A binder for this site on the Nocardiopsaceae acyl carrier protein had to cover exposed leucine, valine and isoleucine side chains while accommodating the polar groups around them, including a serine, an arginine and several carboxylates. Burying nonpolar surface is generally favorable, but taking water from a polar group is costly unless a new partner is supplied.

Target sequence: MSADDTNYQALVGGIVADALETRSVAPEDAFADLQVNSVLLLRIVAAIEDRLGTSIDIVDVLQAQTVGDLADLARSYALREEEESRG

Starting minibinder, 92 residues: PSEKEIALAKKARKIIVKIIESGKLTREVRREIVDAKSEDELKFYQAAFDILIIILKSPEAKKNLEKAMKDNPVMKMVFDLLMEELREEKKQ

Computed backbone of the complex, before any changes:
């Protein structure tokens, strides 16, 4: 399955939900409202990086306010990684 | 502060310095974050990461950081160690 076919909202939402020990989160959910602390956020990012085989710049992570923002960021990095592999 | 607290603060500082230097979660840093289990380690790592977030997100970082440290002695301890390291770099 290529990076273009991956449902990043579901992937990232699942990782966030697992970290919070909850059943689901929505893309519009803000990390501040979910009470995601800094250690937990970085654990979530590490899990995303492991799933995608990529490395995400921390400055970019800190700009993400919602689960959807983080999913969009993950998509960007995965698409960049796939392009680099082709070329 | 106790010798244990100083050691934890130095460990936490080392991690945020590595993040600042690389801009990324390196393999060593990821292991430390994922594997941290003691309440003391998590407290010191959280303090360090909160400092990092404030520094990276805000041109008003000094004001926001002073406010955050007012009631958080763990955060102040980690910050003081970070500032000591940065002052030594300026001497070069």
């Amino acid at each position: 399955m290529s990076a273009d076919d991956t449902n990043y909202q579901a992937l990232v939402g699942g990782i966030v939900a697992d970290a919070l020990e909850t059943r689901s989160v929505a893309p519009e959910d803000a990390f501040a409202d979910l009470q995601v602390n800094s250690v937990l956020l970085l654990r979530i990012v590490a899990a995303i990086e492991d799933r995608l085989g990529t490395s995400i710049d921390i400055v970019d992570v800190l700009q993400a306010q919602t689960v959807g923002d983080l999913a969009d960021l993950a998509r960007s990095y995965a698409l960049r990684e796939e392009e680099e592999s082709r070329g | 502060p106790s010798e244990k607290e100083i050691a934890l603060a130095k460990k936490a500082r080392k991690i945020i310095v590595k993040i600042i230097e690389s801009g990324k979660l390196t393999r060593e840093v990821r292991r430390e974050i994922v594997d941290a289990k003691s309440e003391d380690e998590l407290k010191f790592y959280q303090a360090a990461f909160d400092i990092l977030i404030i520094i990276l997100k805000s041109p008003e970082a000094k004001k926001n950081l002073e406010k955050a440290m007012k009631d958080n002695p763990v955060m102040k301890m980690v910050f003081d160690l970070l500032m000591e390291e940065l002052r030594e770099e300026k001497k070069q």

All structures here, and every gain, loss or lack of change, were computed rather than measured.

At the start, the binder's Ile19, Leu25, Ile33, Phe49 and Ile53 covered much of the nonpolar surface. Its Arg30 formed salt bridges with target Glu49 and Asp50, and its own Asp50 hydrogen-bonded to target Ser38. Each design was built from and compared with the best so far, called the reference.

The first design combined binder Val34 to Ile, Leu42 to Met and Ile53 to Ser, and predicted binding was much weaker. No reliable bound arrangement emerged. Val34 and Leu42 had only grazed the target, whereas Ile53 had rested against target Ser38 and Leu62. Losing that nonpolar cover was a plausible cause, although the replacements were not separated.

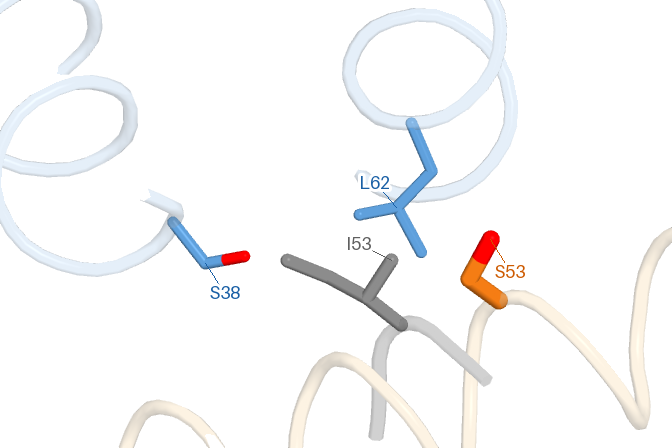
Binder Ile53 to Ser beside target Ser38 and Leu62, with the old side chain gray, the new one orange and target residues blue. Dashes in these pictures mark polar contacts in a single prediction; the description keeps to bonds found in a majority of the models.

Binder Val34 to Lys, made alone, was predicted to stabilize the complex. In helix 2, valine had scarcely reached target Arg43 and Ala46; lysine lay against Ala46 and formed a salt bridge with target Asp50. Its long chain and terminal charge probably suited a nonpolar spot bordered by an acid. Although binder Leu25 lost contact with target Ile58, this design became the reference.

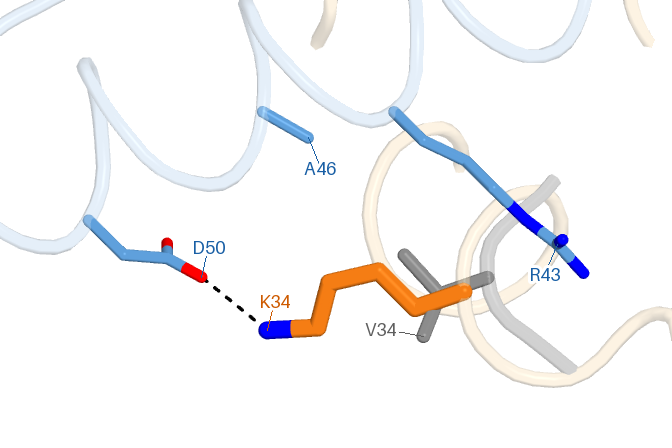
Binder Val34 to Lys with target Arg43, Ala46 and Asp50.

With binder Ile33 to Phe, Lys34 to His and Leu52 to Phe, predicted binding became far weaker. The binder could not be placed with confidence. Ile33 had fitted against target Leu42 and Arg43, where a ring may have been too bulky, and a shorter, mostly neutral histidine would be unlikely to keep lysine's salt bridge. Leu52 had made no consistent contact.

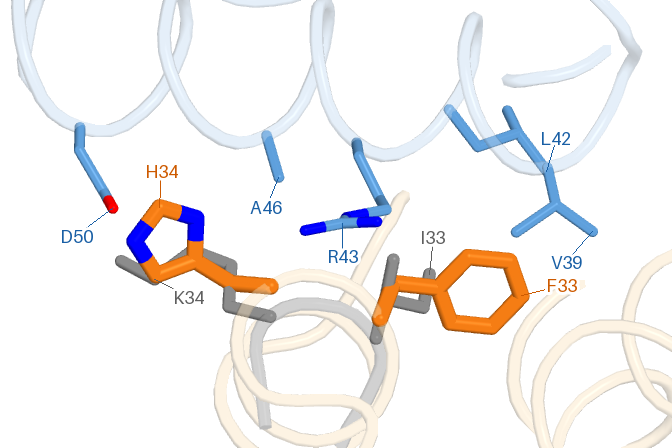
Binder Ile33 to Phe and Lys34 to His near target Val39, Leu42, Arg43, Ala46 and Asp50.

Changing binder Leu25 to Ile was predicted to destabilize the complex greatly. This loop leucine had covered target Val45 and Ala46, and its isomer left the binding geometry uncertain. Since the two are similarly hydrophobic, the likely problem was shape, as isoleucine branches closer to the backbone.

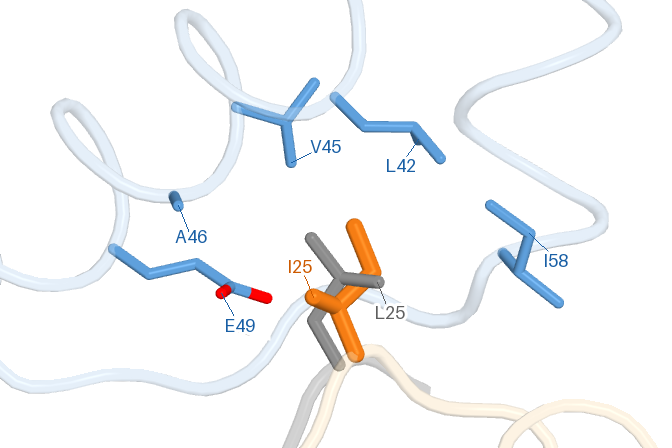
Binder Leu25 to Ile among target Leu42, Val45, Ala46, Glu49 and Ile58.

Binder Lys24 to Ile, Leu52 to Val and Lys57 to Arg together gave much weaker predicted binding. Position 24 still touched target Ser55, and position 52 still had no steady partner. Arg57 kept the contact with target Leu62 and added a hydrogen bond to its backbone, while binder Leu25 regained target Ile58. These contacts did not explain the decline.

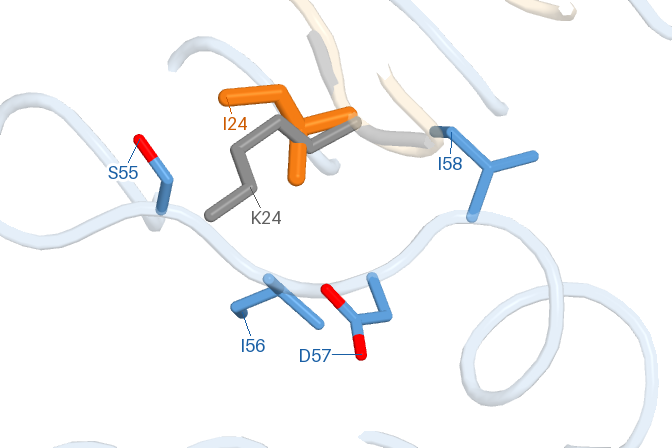
Binder Lys24 to Ile alongside target Ser55, Ile56, Asp57 and Ile58.

The replacement of binder Leu42 to Phe, in helix 3, was predicted to destabilize the complex severely. Leucine had only brushed target Val39 and Arg43, and the ring pressed against both. More contact thus accompanied a poorer result, for reasons the modelled interface did not reveal.

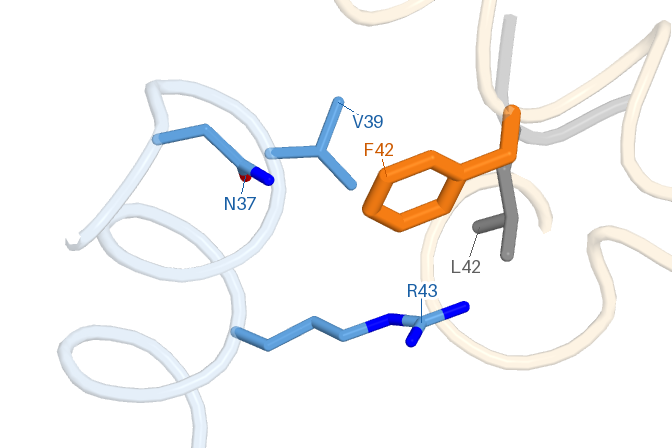
Binder Leu42 to Phe with target Asn37, Val39 and Arg43.

A design carrying binder Ala36 to Ile, Gln46 to Arg and Lys63 to Glu had stronger predicted binding. Loop position 36 kept its backbone hydrogen bond to target Arg43. Arg46, like the glutamine, lay against target Asn37 and Val39 and hydrogen-bonded through its backbone to Ser38, while position 63 in helix 4 had no steady contact. Binder Leu42 now settled against target Val39, suggesting a subtle adjustment in fit, but no single replacement could be credited. All three were carried forward.

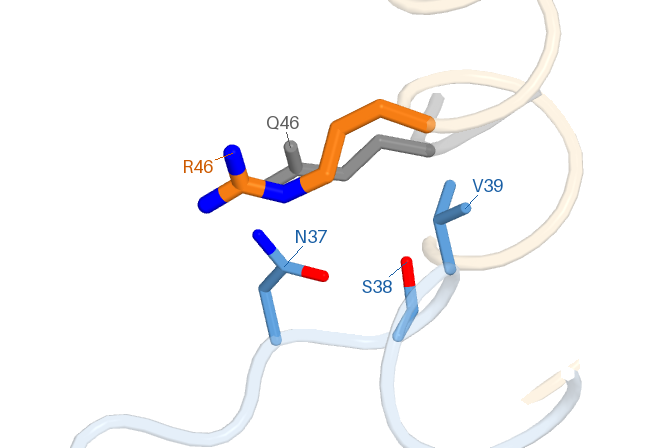
Binder Gln46 to Arg beside target Asn37, Ser38 and Val39.

Binder Lys57 to Pro made predicted binding far weaker than that of the new reference. The contact with target Leu62 disappeared, as did that between binder Lys24 and target Ser55. Proline lacks both lysine's reach and a backbone amide hydrogen, so it may also have distorted helix 3.

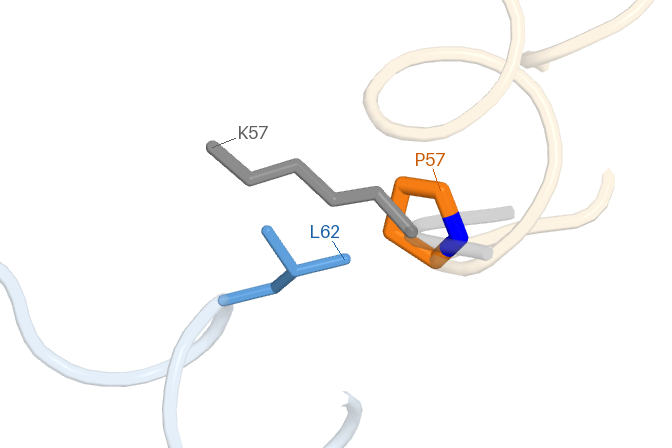
Binder Lys57 to Pro next to target Leu62.

Together, binder Lys24 to Glu, Arg30 to Met and Ile36 to Met were predicted to be strongly destabilizing. The resulting complex was too uncertain for contacts to be assigned. Methionine could not reproduce the salt bridges from Arg30 to target Glu49 and Asp50, and Glu24 would bring negative charge near target Asp57. Either could have mattered, and a contribution from position 36, previously bonded through its backbone, could not be excluded.

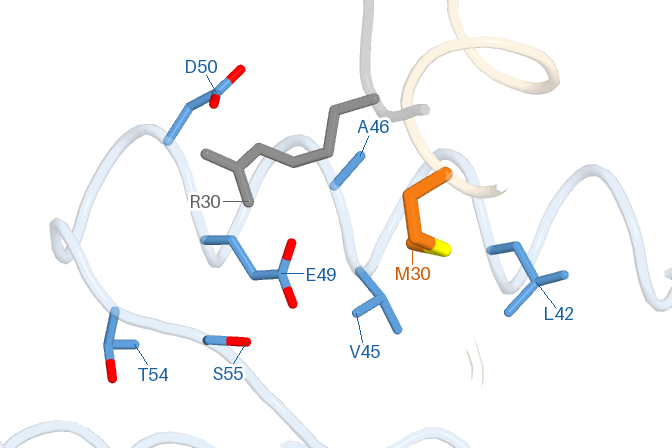
Binder Arg30 to Met with target residues including Ala46, Glu49 and Asp50.

After binder Leu25 to Glu, Phe49 to Gln and Asp50 to Ser, predicted binding was much weaker. No dependable placement was found. Leu25 had covered target Val45 and Ala46, and Phe49 had covered Ser38, Val39 and Leu42, so polar substitutes probably matched these largely nonpolar patches poorly. The hydrogen bond from binder Asp50 to target Ser38 was also at risk.

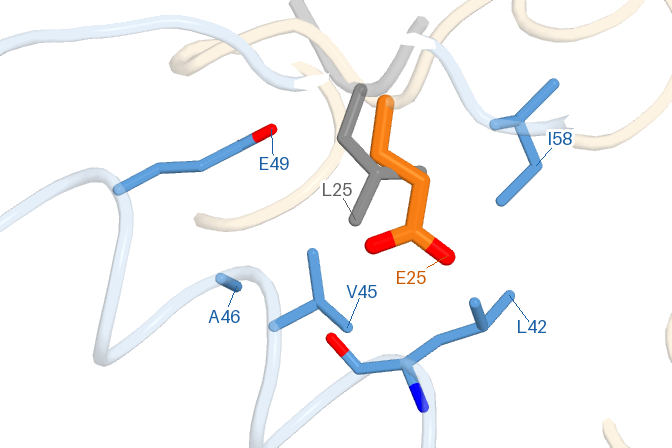
Binder Leu25 to Glu, overlaid on the reference pose, near target Leu42, Val45, Ala46, Glu49 and Ile58.

Binder Ile33 to Gly, Ile36 to Ala and Asp50 to Leu were predicted to destabilize the complex greatly. The binder's position was unresolved. Glycine removed the side chain that had met target Leu42 and Arg43 and may have loosened helix 2, while leucine's side chain could not hydrogen-bond to target Ser38. Alanine had been accommodated at position 36 earlier, making it the least likely cause.

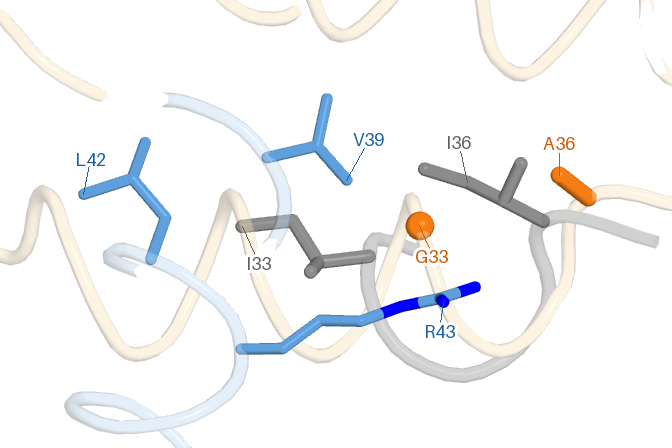
Binder Ile33 to Gly and Ile36 to Ala, overlaid on the reference pose, with target Val39, Leu42 and Arg43.

Binder Leu42 to Tyr left predicted binding about the same. Tyrosine kept the contact with target Val39 and hydrogen-bonded to Asn37. Elsewhere, binder Lys24 traded target Ser55 for a salt bridge with Asp57, and target Ile58 gained binder Leu25 but lost Leu56. The hydroxyl may explain why this ring was tolerated when phenylalanine was not, although the two were tried in different backgrounds. The reference kept leucine.

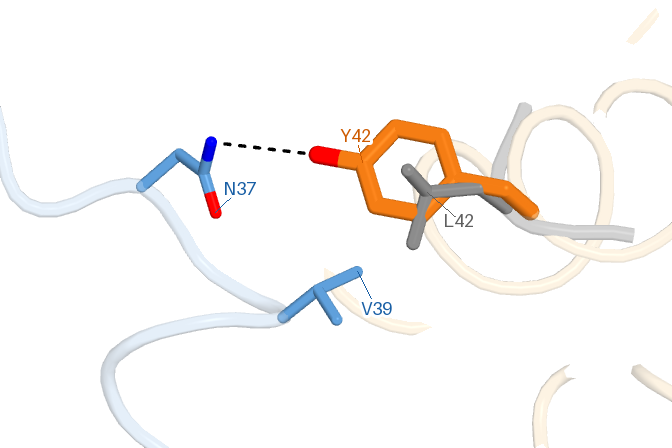
Binder Leu42 to Tyr beside target Asn37 and Val39.

The combination of binder Ser22 to Ala, Ser38 to Thr and Asn64 to Ala was predicted to stabilize the complex. None of these positions consistently touched the target before or after, so contacts offered no explanation. Alanine favors helices and might have steadied helices 1 and 4, but its effect was not separated from that of the loop threonine. All three entered the reference.

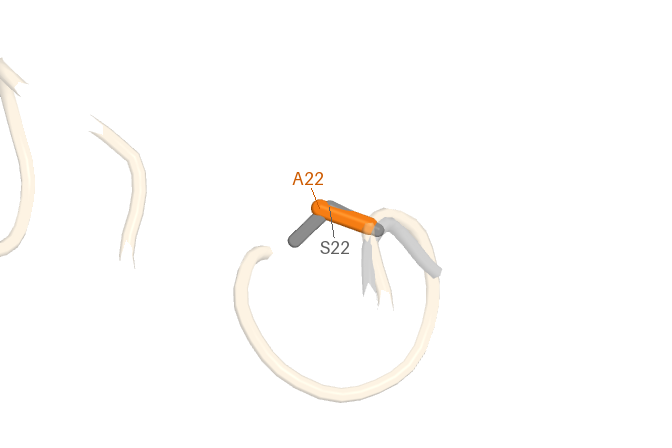
Binder Ser22 to Ala, with no target residue close enough to draw.

Binder Arg13 to Ser, Ile15 to Ala and Leu81 to Asn had an essentially neutral predicted effect. These positions in helices 1 and 5 lacked steady target contacts in either form. The salt bridge from binder Lys34 to target Asp50 was lost, suggesting that lysine's earlier benefit need not have rested on that pairing alone. The replacements were not retained.

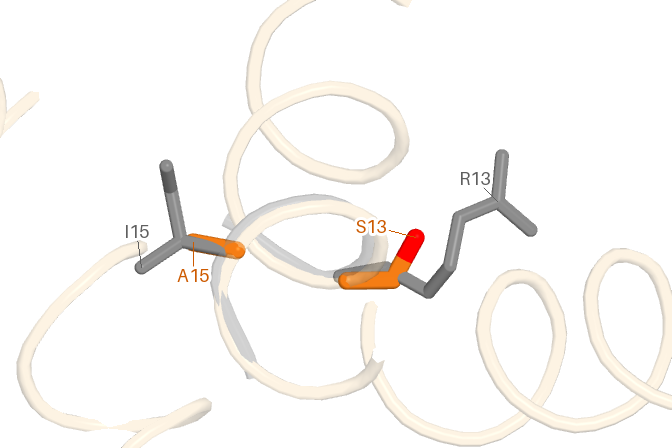
Binder Arg13 to Ser and Ile15 to Ala, with no target residue near enough to show.

For binder Ile19 to Phe, predicted binding was far weaker. Isoleucine in helix 1 had met target Ile58, and the variant had no trustworthy bound structure. The larger, rigid ring may not have fitted the available space.

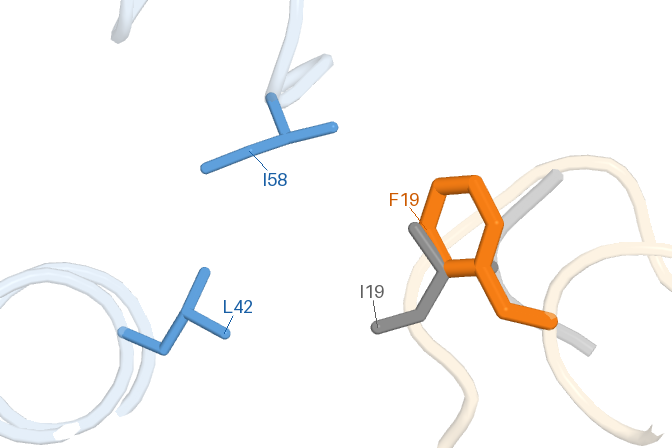
Binder Ile19 to Phe near target Leu42 and Ile58.

Binder Phe49 to Leu, Asp50 to Asn and Leu81 to Asn were predicted to destabilize the complex sharply. New contacts could not be read reliably. Because Asn81 had appeared in a neutral design, suspicion fell on helix 3: leucine offered less surface to target Ser38, Val39 and Leu42, and asparagine might have been a poorer hydrogen-bond acceptor for Ser38.

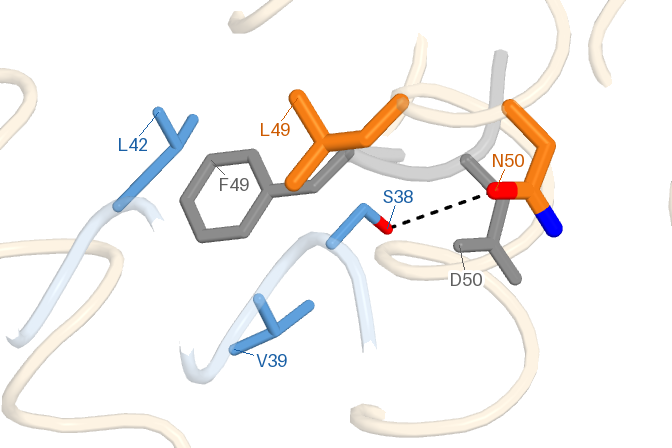
Binder Phe49 to Leu and Asp50 to Asn with target Ser38, Val39 and Leu42.

The best design overall carried Ser22 to Ala, Val34 to Lys, Ala36 to Ile, Ser38 to Thr, Gln46 to Arg, Lys63 to Glu and Asn64 to Ala. Its interface was modelled confidently, and its predicted binding was much stronger than that of the starting binder.

Final sequence: PSEKEIALAKKARKIIVKIIEAGKLTREVRREIKDIKTEDELKFYRAAFDILIIILKSPEAKEALEKAMKDNPVMKMVFDLLMEELREEKKQ

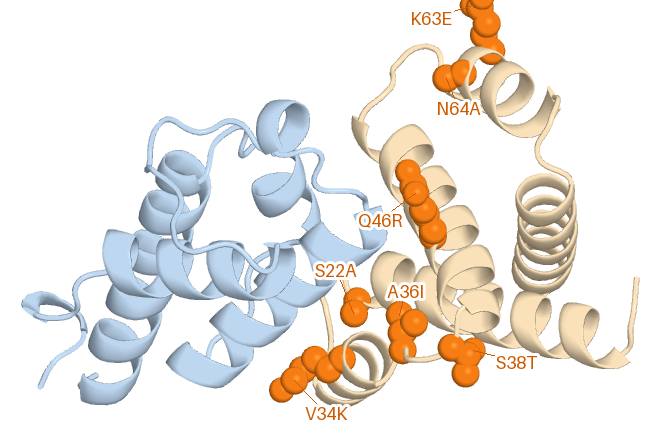
The whole final complex, with the target pale blue, the binder pale orange and side chains that differ from the start as orange spheres.

The predictions favored a closely fitted nonpolar surface: binder Ile19 against target Ile58, Leu25 against Val45 and Ala46, Ile33 against Leu42 and Arg43, Phe49 against Val39 and Leu42, and Ile53, Leu56 and the long chain of Lys57 around Leu62. At the margins, they favored positive side chains at binder positions 30 and 34 facing the target's Glu49 and Asp50 patch, and an aspartate at binder position 50 for target Ser38. Backbone hydrogen bonds from binder positions 23 and 36 to target Ile58 and Arg43 also persisted.

The clearest things to avoid in the binder, each tested alone, were phenylalanine at 19 or 42, isoleucine at 25 and proline at 57. Grouped replacements argued less directly against shrinking the nonpolar contacts, making them polar or removing the charge at 30. Positions away from the interface appeared worth varying, whereas an added contact did not by itself signal stronger predicted binding.